# Mutating a nanobody against ammonia monooxygenase

The target was bacterial ammonia monooxygenase, possibly a single domain of it: MKLRRWGDRAGEREGLTFWCPGCQGPHAVTTRGPGAWTFNGDLDAPVFSPSVLVQAEYPDGRRVCHSFVGMGGAPAGHIVFLSDCTHALAGQTVPLPDWPGT

The starting nanobody, numbered sequentially along its chain, was: QVQLVETGGGLVQPGGSLRLSCAASGFTFEDYWFGWARQVPGKGLEWVSYIDDNGNEIYQSSVKGRFTISRDNAKSTVYLQMNSLKPEDTAVYYCARGLPGYYSSGYTVKTYYWGQGTQVTVSS

Structure prediction before any mutation:
């Protein structure tokens, strides 16, 4: 399973989560509401538009992950990382993985 | 205000056990994902485990089978039970509230909330 549904209990936010192999952690996109991403409806070969930019402060420094899922040179169901990523997969295209094991 | 407070670290011999706790306050606990990450001396921060808002657990391969993450929504607390500890598990362990926060298409400002960390030392 590549995607999990995500939403708060108040019903104000709804979207999808995926495992980012570059950050080794979850990312999400919103699929309803202002500024929502588009999603092609394919849970096995997802396409999101536009890019996903995540900037976060970690105890060991700031991290940037900038990607396209299923576009920007990546086939559907793949993720391409732009060169401004701070992790080891910067500049690479890989299959979007299934969520790691329990 | 959001607070995460880790407790339960300490010195333990190889093969021993510790249970870390992360007490959370200042937000609706049950709406969020939580995780543990650790910083091994001389290395960067690495993820250890996550637990989602439905209680599904995810583990890094090096700890799977030895560590168990859990959550108690009534107590607003996340736990990490660490069994069969090895010297390689020596690190500062951080609790994190990890919900992917996105605002506008093509742009996300993510605020992870981190505890101050708790030291775990595994040494004979």
């Amino acid at each position: 399973m590549k995607l999990r549904r995500w939403g708060d209990r108040a019903g104000e936010r709804e979207g999808l989560t995926f495992w980012c192999p570059g950050c080794q952690g979850p990312h999400a996109v919103t699929t309803r509401g202002p500024g929502a991403w588009t999603f092609n409806g394919d849970l096995d070969a997802p396409v999101f538009s536009p890019s996903v930019l995540v900037q976060a402060e970690y105890p060991d420094g700031r991290r940037v992950c900038h990607s396209f899922v299923g576009m920007g040179g990546a086939p559907a169901g793949h993720i391409v990382f732009l060169s401004d990523c701070t992790h080891a997969l910067a500049g690479q295209t890989v299959p979007l993985p299934d969520w790691p094991g329990t | 205000q959001v607070q995460l407070v880790e407790t339960g670290g300490g010195l333990v011999q190889p093969g021993g056990s510790l249970r870390l706790s992360c007490a959370a306050s200042g937000f609706t606990f049950e709406d969020y994902w939580f995780g543990w990450a650790r910083q091994v001396p001389g290395k960067g921060l690495e993820w250890v485990s996550y637990i989602d808002d439905n209680g599904n657990e995810i583990y890094q391969s090096s700890v799977k089978g030895r560590f168990t993450i859990s959550r108690d929504n009534a107590k607003s607390t996340v736990y990490l039970q660490m069994n069969s500890l090895k010297p390689e598990d020596t690190a500062v362990y951080y609790c994190a509230r990890g919900l992917p926060g996105y605002y506008s298409s093509g742009y996300t400002v993510k605020t992870y909330y981190w505890g101050q960390g708790t030291q775990v030392t595994v040494s004979s």

None of these binders was made or tested, and all structures and binding effects are predictions.

1. The first candidate carried W33->L in CDR1 and was predicted to bind much more weakly than the starting design, which remained the template. The tryptophan had rested against target P26 and W99. With leucine, the nanobody could not be placed reliably on the target, so no new contacts could be read. A small aliphatic side chain probably could not replace the broad ring.

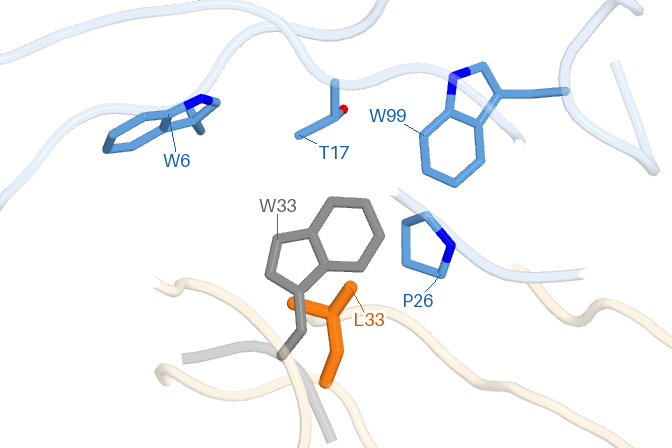
Binder W33->L with target W6, T17, P26 and W99, showing the old side chain in gray, the new one in orange and target residues in blue. In every panel, a dashed line is a polar contact in that particular model; the text goes by what most predictions agree on, which may be fewer bonds.

2. Y107->G in CDR3 gave a predicted gain. The tyrosine had only grazed target W37 and L53, and glycine kept a faint contact with L53. Elsewhere, binder T111 settled against target V54, and binder D31 traded its salt bridge with target R9 for a hydrogen bond to that residue's backbone. Removing a bulky, little-used ring may have let the loop sit more comfortably. This candidate became the template.

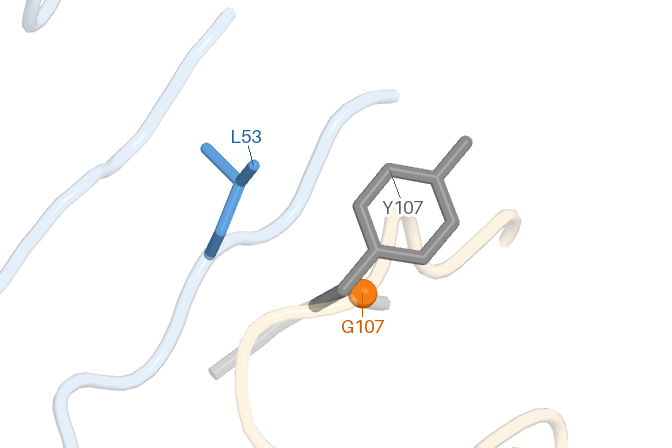
Binder Y107->G beside target L53.

3. With S104->W + V109->N + Y112->F, all in CDR3, predicted binding was greatly reduced. Phenylalanine still lay against target Y58 but lacked the hydroxyl for Y112's hydrogen bond to the target P26 backbone. Position 109 lost its backbone pairing with target Q55, while W104, like the serine, only skimmed target G35 and W37. Binder W47, I58 and Y59 also lost contacts with target P100 and G101. The missing hydrogen bonds plausibly mattered, although no mutation was isolated.

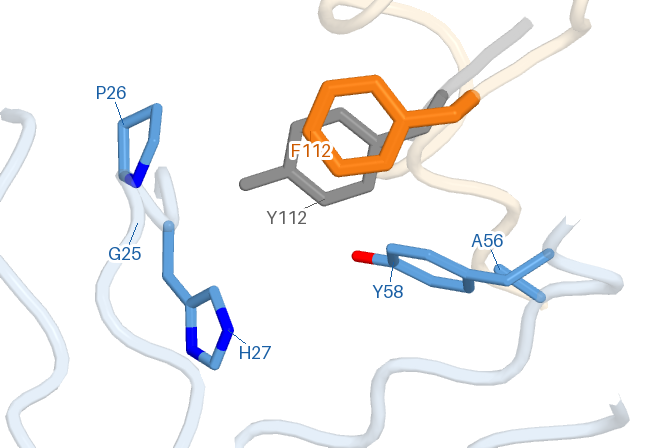
Binder Y112->F with target G25, P26, H27, A56 and Y58.

4. The candidate with Y50->F + L99->I + P100->M was expected to be a weaker binder. In CDR2, F50 preserved the tyrosine's contacts with target W19, G25 and P26. In CDR3, M100 kept target W6 and added A28, but I99 held none of the leucine's contacts with target T17, P26, H27 and A28. Isoleucine branches closer to the backbone and may have fitted that patch poorly.

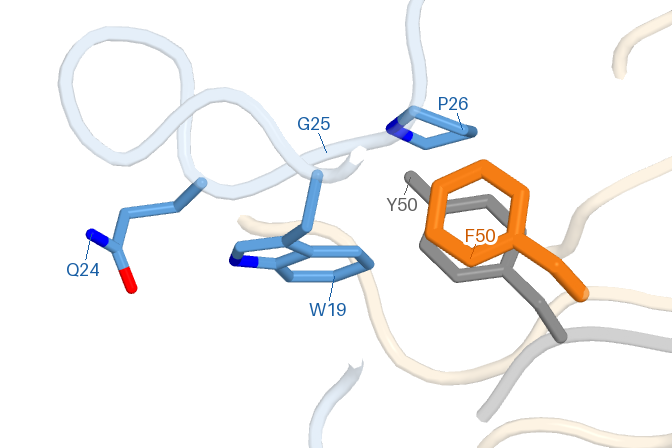
Binder Y50->F with target W19, Q24, G25 and P26.

5. Y59->T + S104->V led to a predicted loss. Binder Y59 in CDR2 had formed a backbone-to-backbone hydrogen bond with target G101, which threonine did not maintain. Valine gave up the serine's marginal contacts with target G35 and W37. Since threonine has the same backbone groups as tyrosine, the effect may have come through the positioning of the strand.

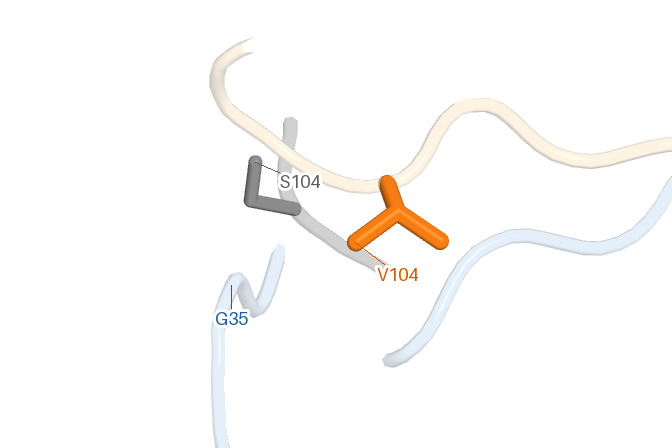
Binder S104->V near target G35.

6. The combination Y50->M + G107->I was predicted to bind worse. Methionine reached target W19 and P26 but no longer G25, suggesting that a flat ring covered this surface better. Isoleucine made fuller contact with target L53 than glycine had. Binder W47 in the framework gained a hydrogen bond to target Y58 but left W19 and P100, and the gains apparently did not cover the losses.

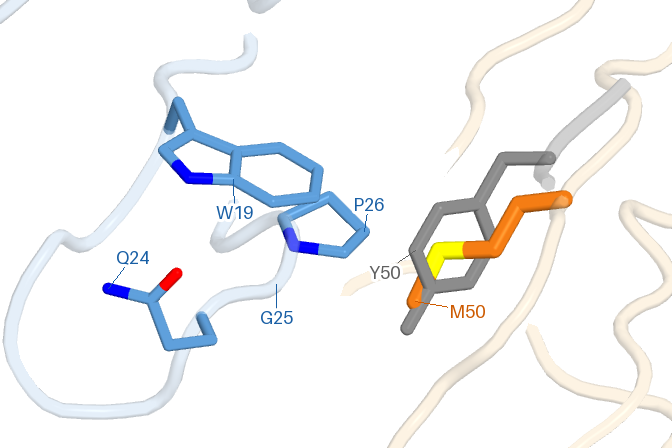
Binder Y50->M with target W19, Q24, G25 and P26.

7. D31->P alone, in CDR1, reduced predicted binding. The aspartate had leaned on target R9 and hydrogen-bonded to its backbone, whereas proline made no lasting target contact. Proline's side chain cannot accept a hydrogen bond and also restricts the loop, either of which could have released this hold.

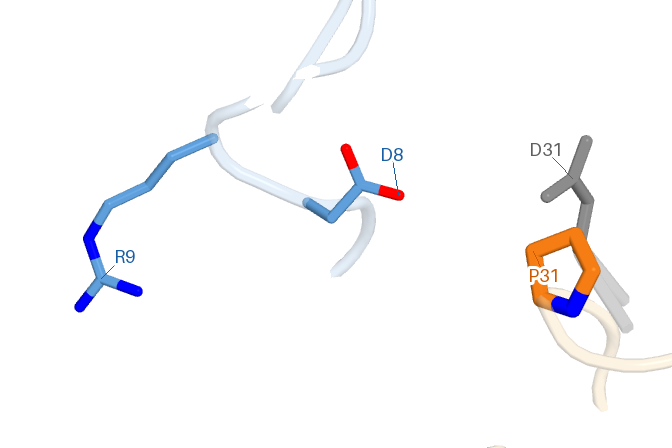
Binder D31->P beside target D8 and R9.

8. After S105->N in CDR3, predicted binding was essentially unchanged. Asparagine kept the serine's backbone bond with target G35 and its contacts with W37 and P50, while adding packing against G35 and a hydrogen bond to the A36 backbone. However, binder L99 lost target T17 and binder T111 lost target V54. These changes may have cancelled out, and the template kept its serine.

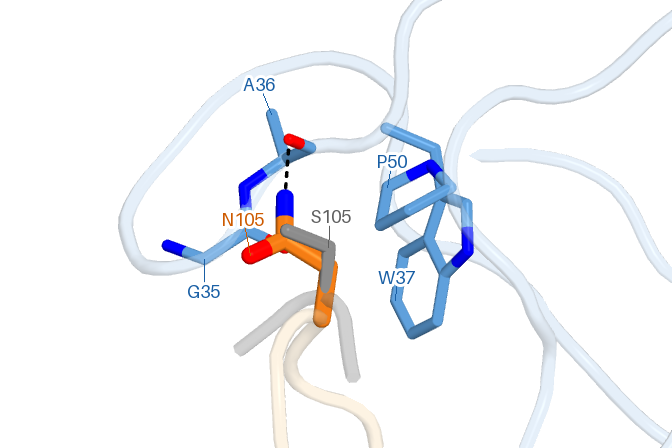
Binder S105->N with target G35, A36, W37 and P50.

9. Y50->M + L99->F was predicted to bind more weakly. Of the tyrosine's three target partners, W19, G25 and P26, methionine retained only P26. Phenylalanine had no stable contact where leucine had touched target T17, P26, H27 and A28, so hydrophobicity alone seemed insufficient there. Binder W47 again shifted from target W19 and P100 toward Y58.

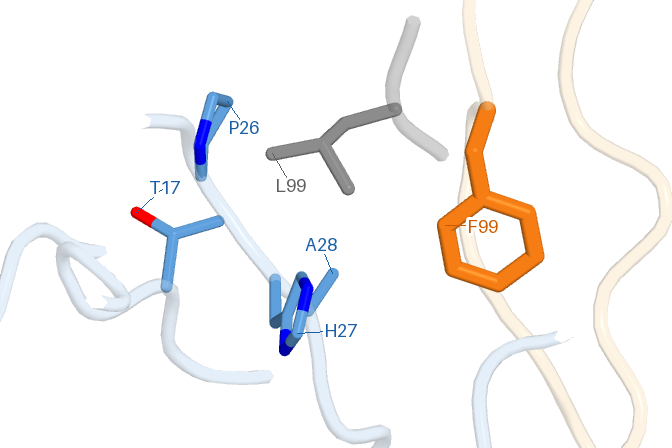
Binder L99->F with target T17, P26, H27 and A28.

10. D52->Y + Y112->F produced a large predicted loss. In CDR2, the new tyrosine lay against target R4 and W99, where aspartate had only brushed R4, but the swap removed a negative charge near that arginine. F112 touched target A56 and Y58 without the hydrogen bond to the P26 backbone, and binder D31 and W47 also lost contacts. Extra packing appeared to be a poor substitute for the polar groups.

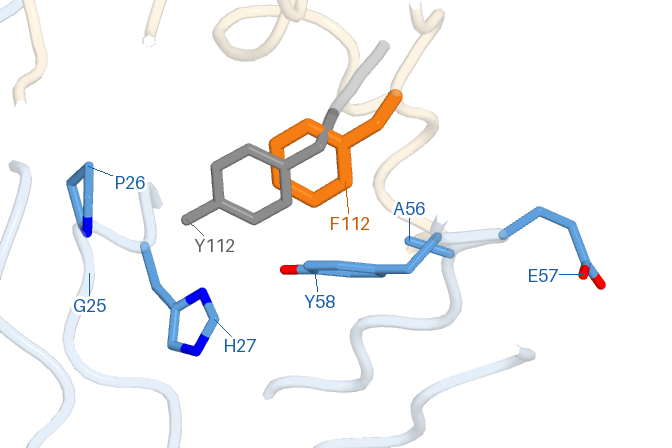
Binder Y112->F with target G25, P26, H27, A56, E57 and Y58.

11. The candidate with S104->D + K110->N in CDR3 was predicted to bind more tightly. The contacts did not explain why. Aspartate lost the serine's faint contacts with target G35 and W37, asparagine grazed target Q55 just as lysine had, and binder W114 lost a hydrogen bond to the target E57 backbone. Both mutations made the loop more negative, which may have helped, and both were carried into the template.

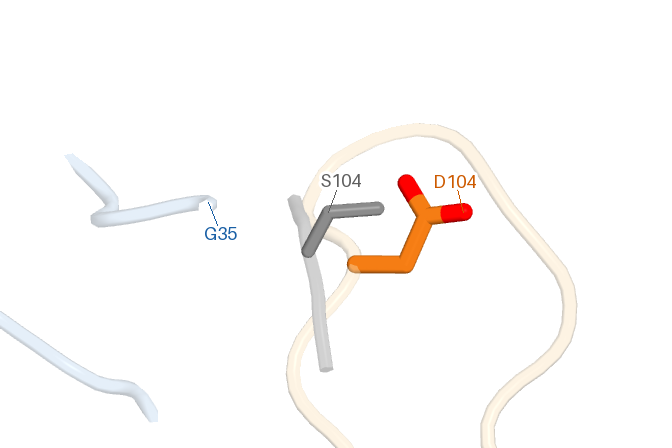
Binder S104->D near target G35.

12. With N56->E + Y103->W + S105->E, predicted binding was reduced. E56 in CDR2 stayed at the fringe of target R4, like the asparagine. In CDR3, W103 exchanged the tyrosine's contact with target T30 for packing against G35 and P50 and a backbone bond with G35, while position 105 lost its light touch on G35. Binder L99 lost target H27 and binder I58 lost target G101, so accommodating the larger ring may have carried a cost elsewhere.

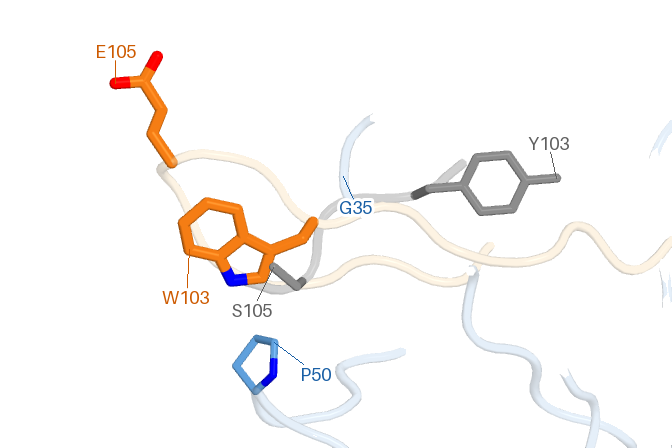
Binder Y103->W + S105->E with target G35 and P50, the old binder overlaid on the new pose.

13. D31->E + T111->D was expected to give a weaker binder. Glutamate still touched target R9 but lost the aspartate's contact with D8 and its hydrogen bond to the R9 backbone. In CDR3, D111 hydrogen-bonded to target H27 and pressed against V54, where threonine had only skimmed V54 and Q55. Glutamate may have been one carbon too long, or partly burying a charge at 111 may have been costly.

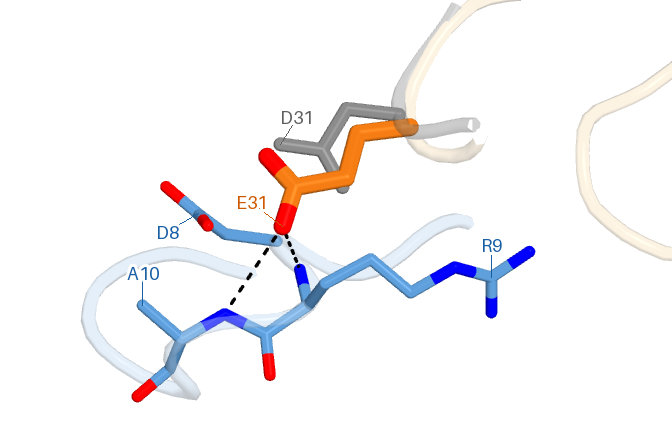
Binder D31->E with target D8, R9 and A10.

14. D52->Q + S105->M was predicted to bind far worse. In the template, D52 had been in slight contact with target R4, and S105 with target G35. The candidate yielded no dependable model of the complex, which left the cause uncertain. As in candidate 10, a negative charge near target R4 had been removed, again alongside another mutation.

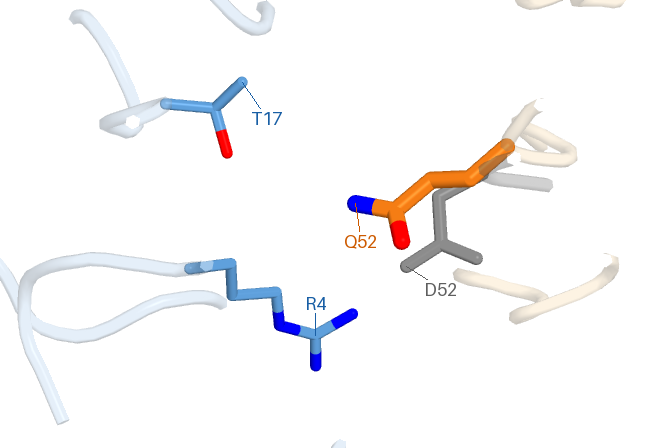
Binder D52->Q with target R4 and T17.

15. For W33->F + Y103->W, the predicted loss was large. F33 kept target T17 and reached W6 but lost the tryptophan's contact with target W99. W103 hydrogen-bonded to target T30, which the tyrosine had simply touched, and spread over G35 and W37. Binder I58 and Y59 both let go of target G101. Together with the first candidate, this suggested that position 33 needed the full indole ring, although W103 could also have contributed.

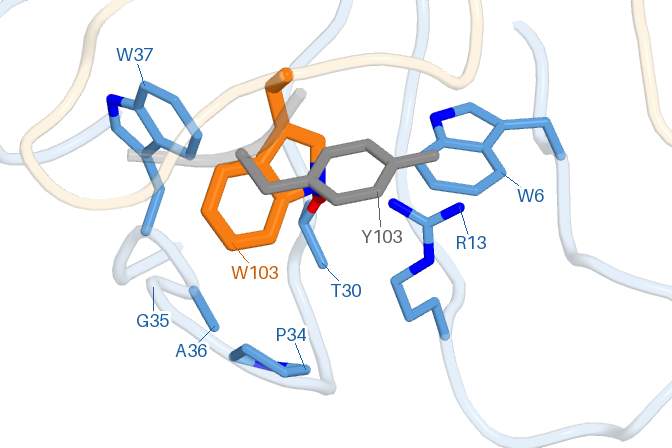
Binder Y103->W with target W6, R13, T30, P34, G35, A36 and W37.

16. L99->P alone improved predicted binding. Proline kept the leucine's contacts with target P26 and A28 and exchanged H27 for T17. Binder W33 gained target R4, binder W47 gained target Q24, and the backbone of binder G101 hydrogen-bonded to target R13. Unlike isoleucine and phenylalanine, the compact ring stayed on this patch, and it may have stiffened the base of CDR3 in a suitable shape. The mutation joined the template.

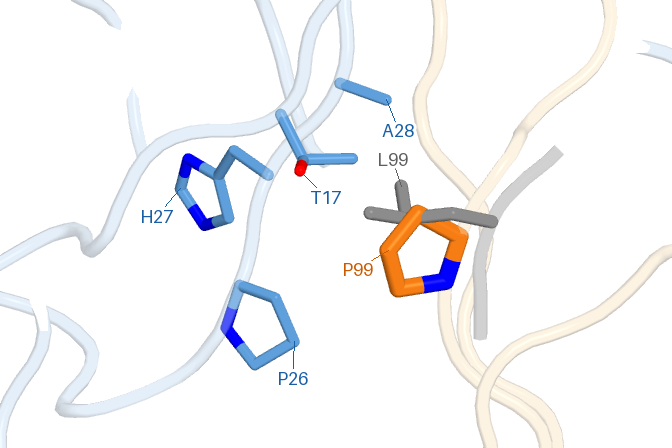
Binder L99->P with target T17, P26, H27 and A28.

17. The candidate with T28->N + N56->P + Y103->D was expected to be a stronger binder. Positions 28 in CDR1 and 103 in CDR3 had no persistent target contact before or after. Where N56 had only grazed target R4, P56 hydrogen-bonded to it through its backbone and rested on target T102. The binder G55 backbone also bonded to R4, binder Y50 bonded to the target Q24 backbone, and binder L45 packed against target D60. Proline may have organized the CDR2 turn, but its share was not isolated. All three mutations were carried forward.

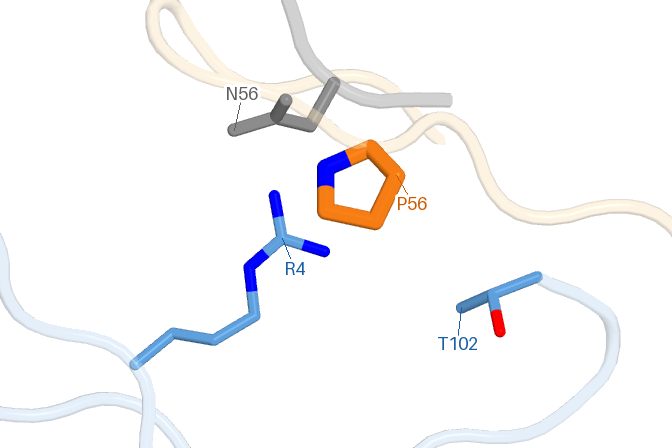
Binder N56->P with target R4 and T102.

18. Y59->F + Y112->I was predicted to bind much more weakly. F59 remained near target G101 but lost the backbone pairing, and I112 touched target A56 and Y58 without the tyrosine's hydrogen bond to P26. The nanobody shifted on the target, and the contacts just gained by binder L45, Y50 and G55 disappeared. Loosening two separate anchors probably allowed the movement, and the template was kept.

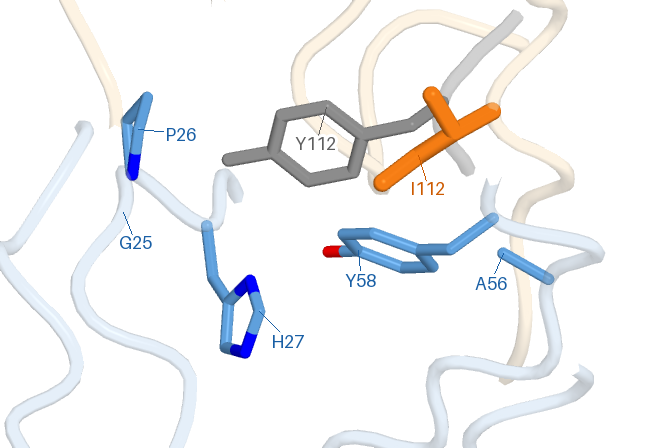
Binder Y112->I with target G25, P26, H27, A56 and Y58.

The best design was candidate 17, which was predicted to bind far more tightly than the starting nanobody. It carried T28->N + N56->P + L99->P + Y103->D + S104->D + Y107->G + K110->N.

Its sequence was: QVQLVETGGGLVQPGGSLRLSCAASGFNFEDYWFGWARQVPGKGLEWVSYIDDNGPEIYQSSVKGRFTISRDNAKSTVYLQMNSLKPEDTAVYYCARGPPGYDDSGGTVNTYYWGQGTQVTVSS

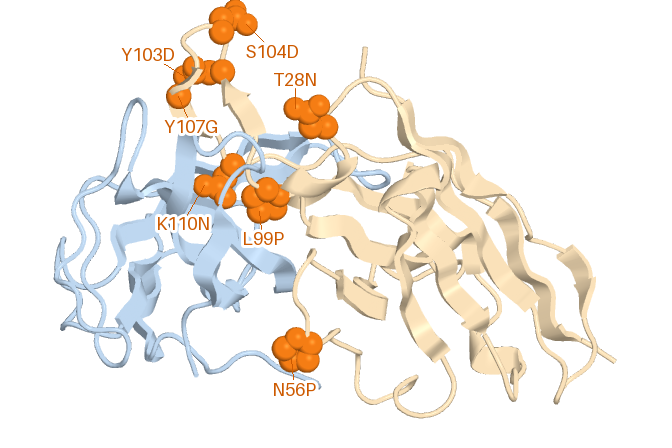
The whole final complex, with the target in pale blue, the binder in pale orange and the side chains that differ from the start as orange spheres.

Against this target, the predictions favored keeping an aromatic core around target P26. Binder W33 spanned target R4, T17, P26 and W99, and binder Y50 covered target W19, G25 and P26. Binder Y112 combined a hydrogen bond to the P26 backbone with packing against target Y58. Every candidate that replaced Y112 suffered a large predicted loss, although each carried other mutations too. Hydrophobic framework residues extended the interface, with binder W47 on target W19, Q24 and P100, and binder L45, Y94 and W114 around target P59.

Near the target's arginines, the predictions favored acidic side chains and well-placed backbone groups. Binder E30 and D53 formed salt bridges with target R9, and the short D31 bonded to its backbone. Binder D52 paired with target R4, assisted by the backbones of G55 and P56. In CDR3, proline at 99 and glycine at 107 each gave a predicted gain alone. Binder N110, which arrived with D104, ended up against target H27, A28 and V54.

The predictions argued against shrinking W33, replacing D31 or putting isoleucine or phenylalanine at 99. They also disfavored candidates that lost the tyrosine at 50 or 112, the charge at 52, or the backbone bond between binder Y59 and target G101, though much of this evidence came from combined mutations. Candidates that added hydrophobic bulk between binder positions 103 and 107 never improved predicted binding, even when they made new contacts. The favored designs kept the existing anchors and appeared to adjust the shape and charge of the loops around them.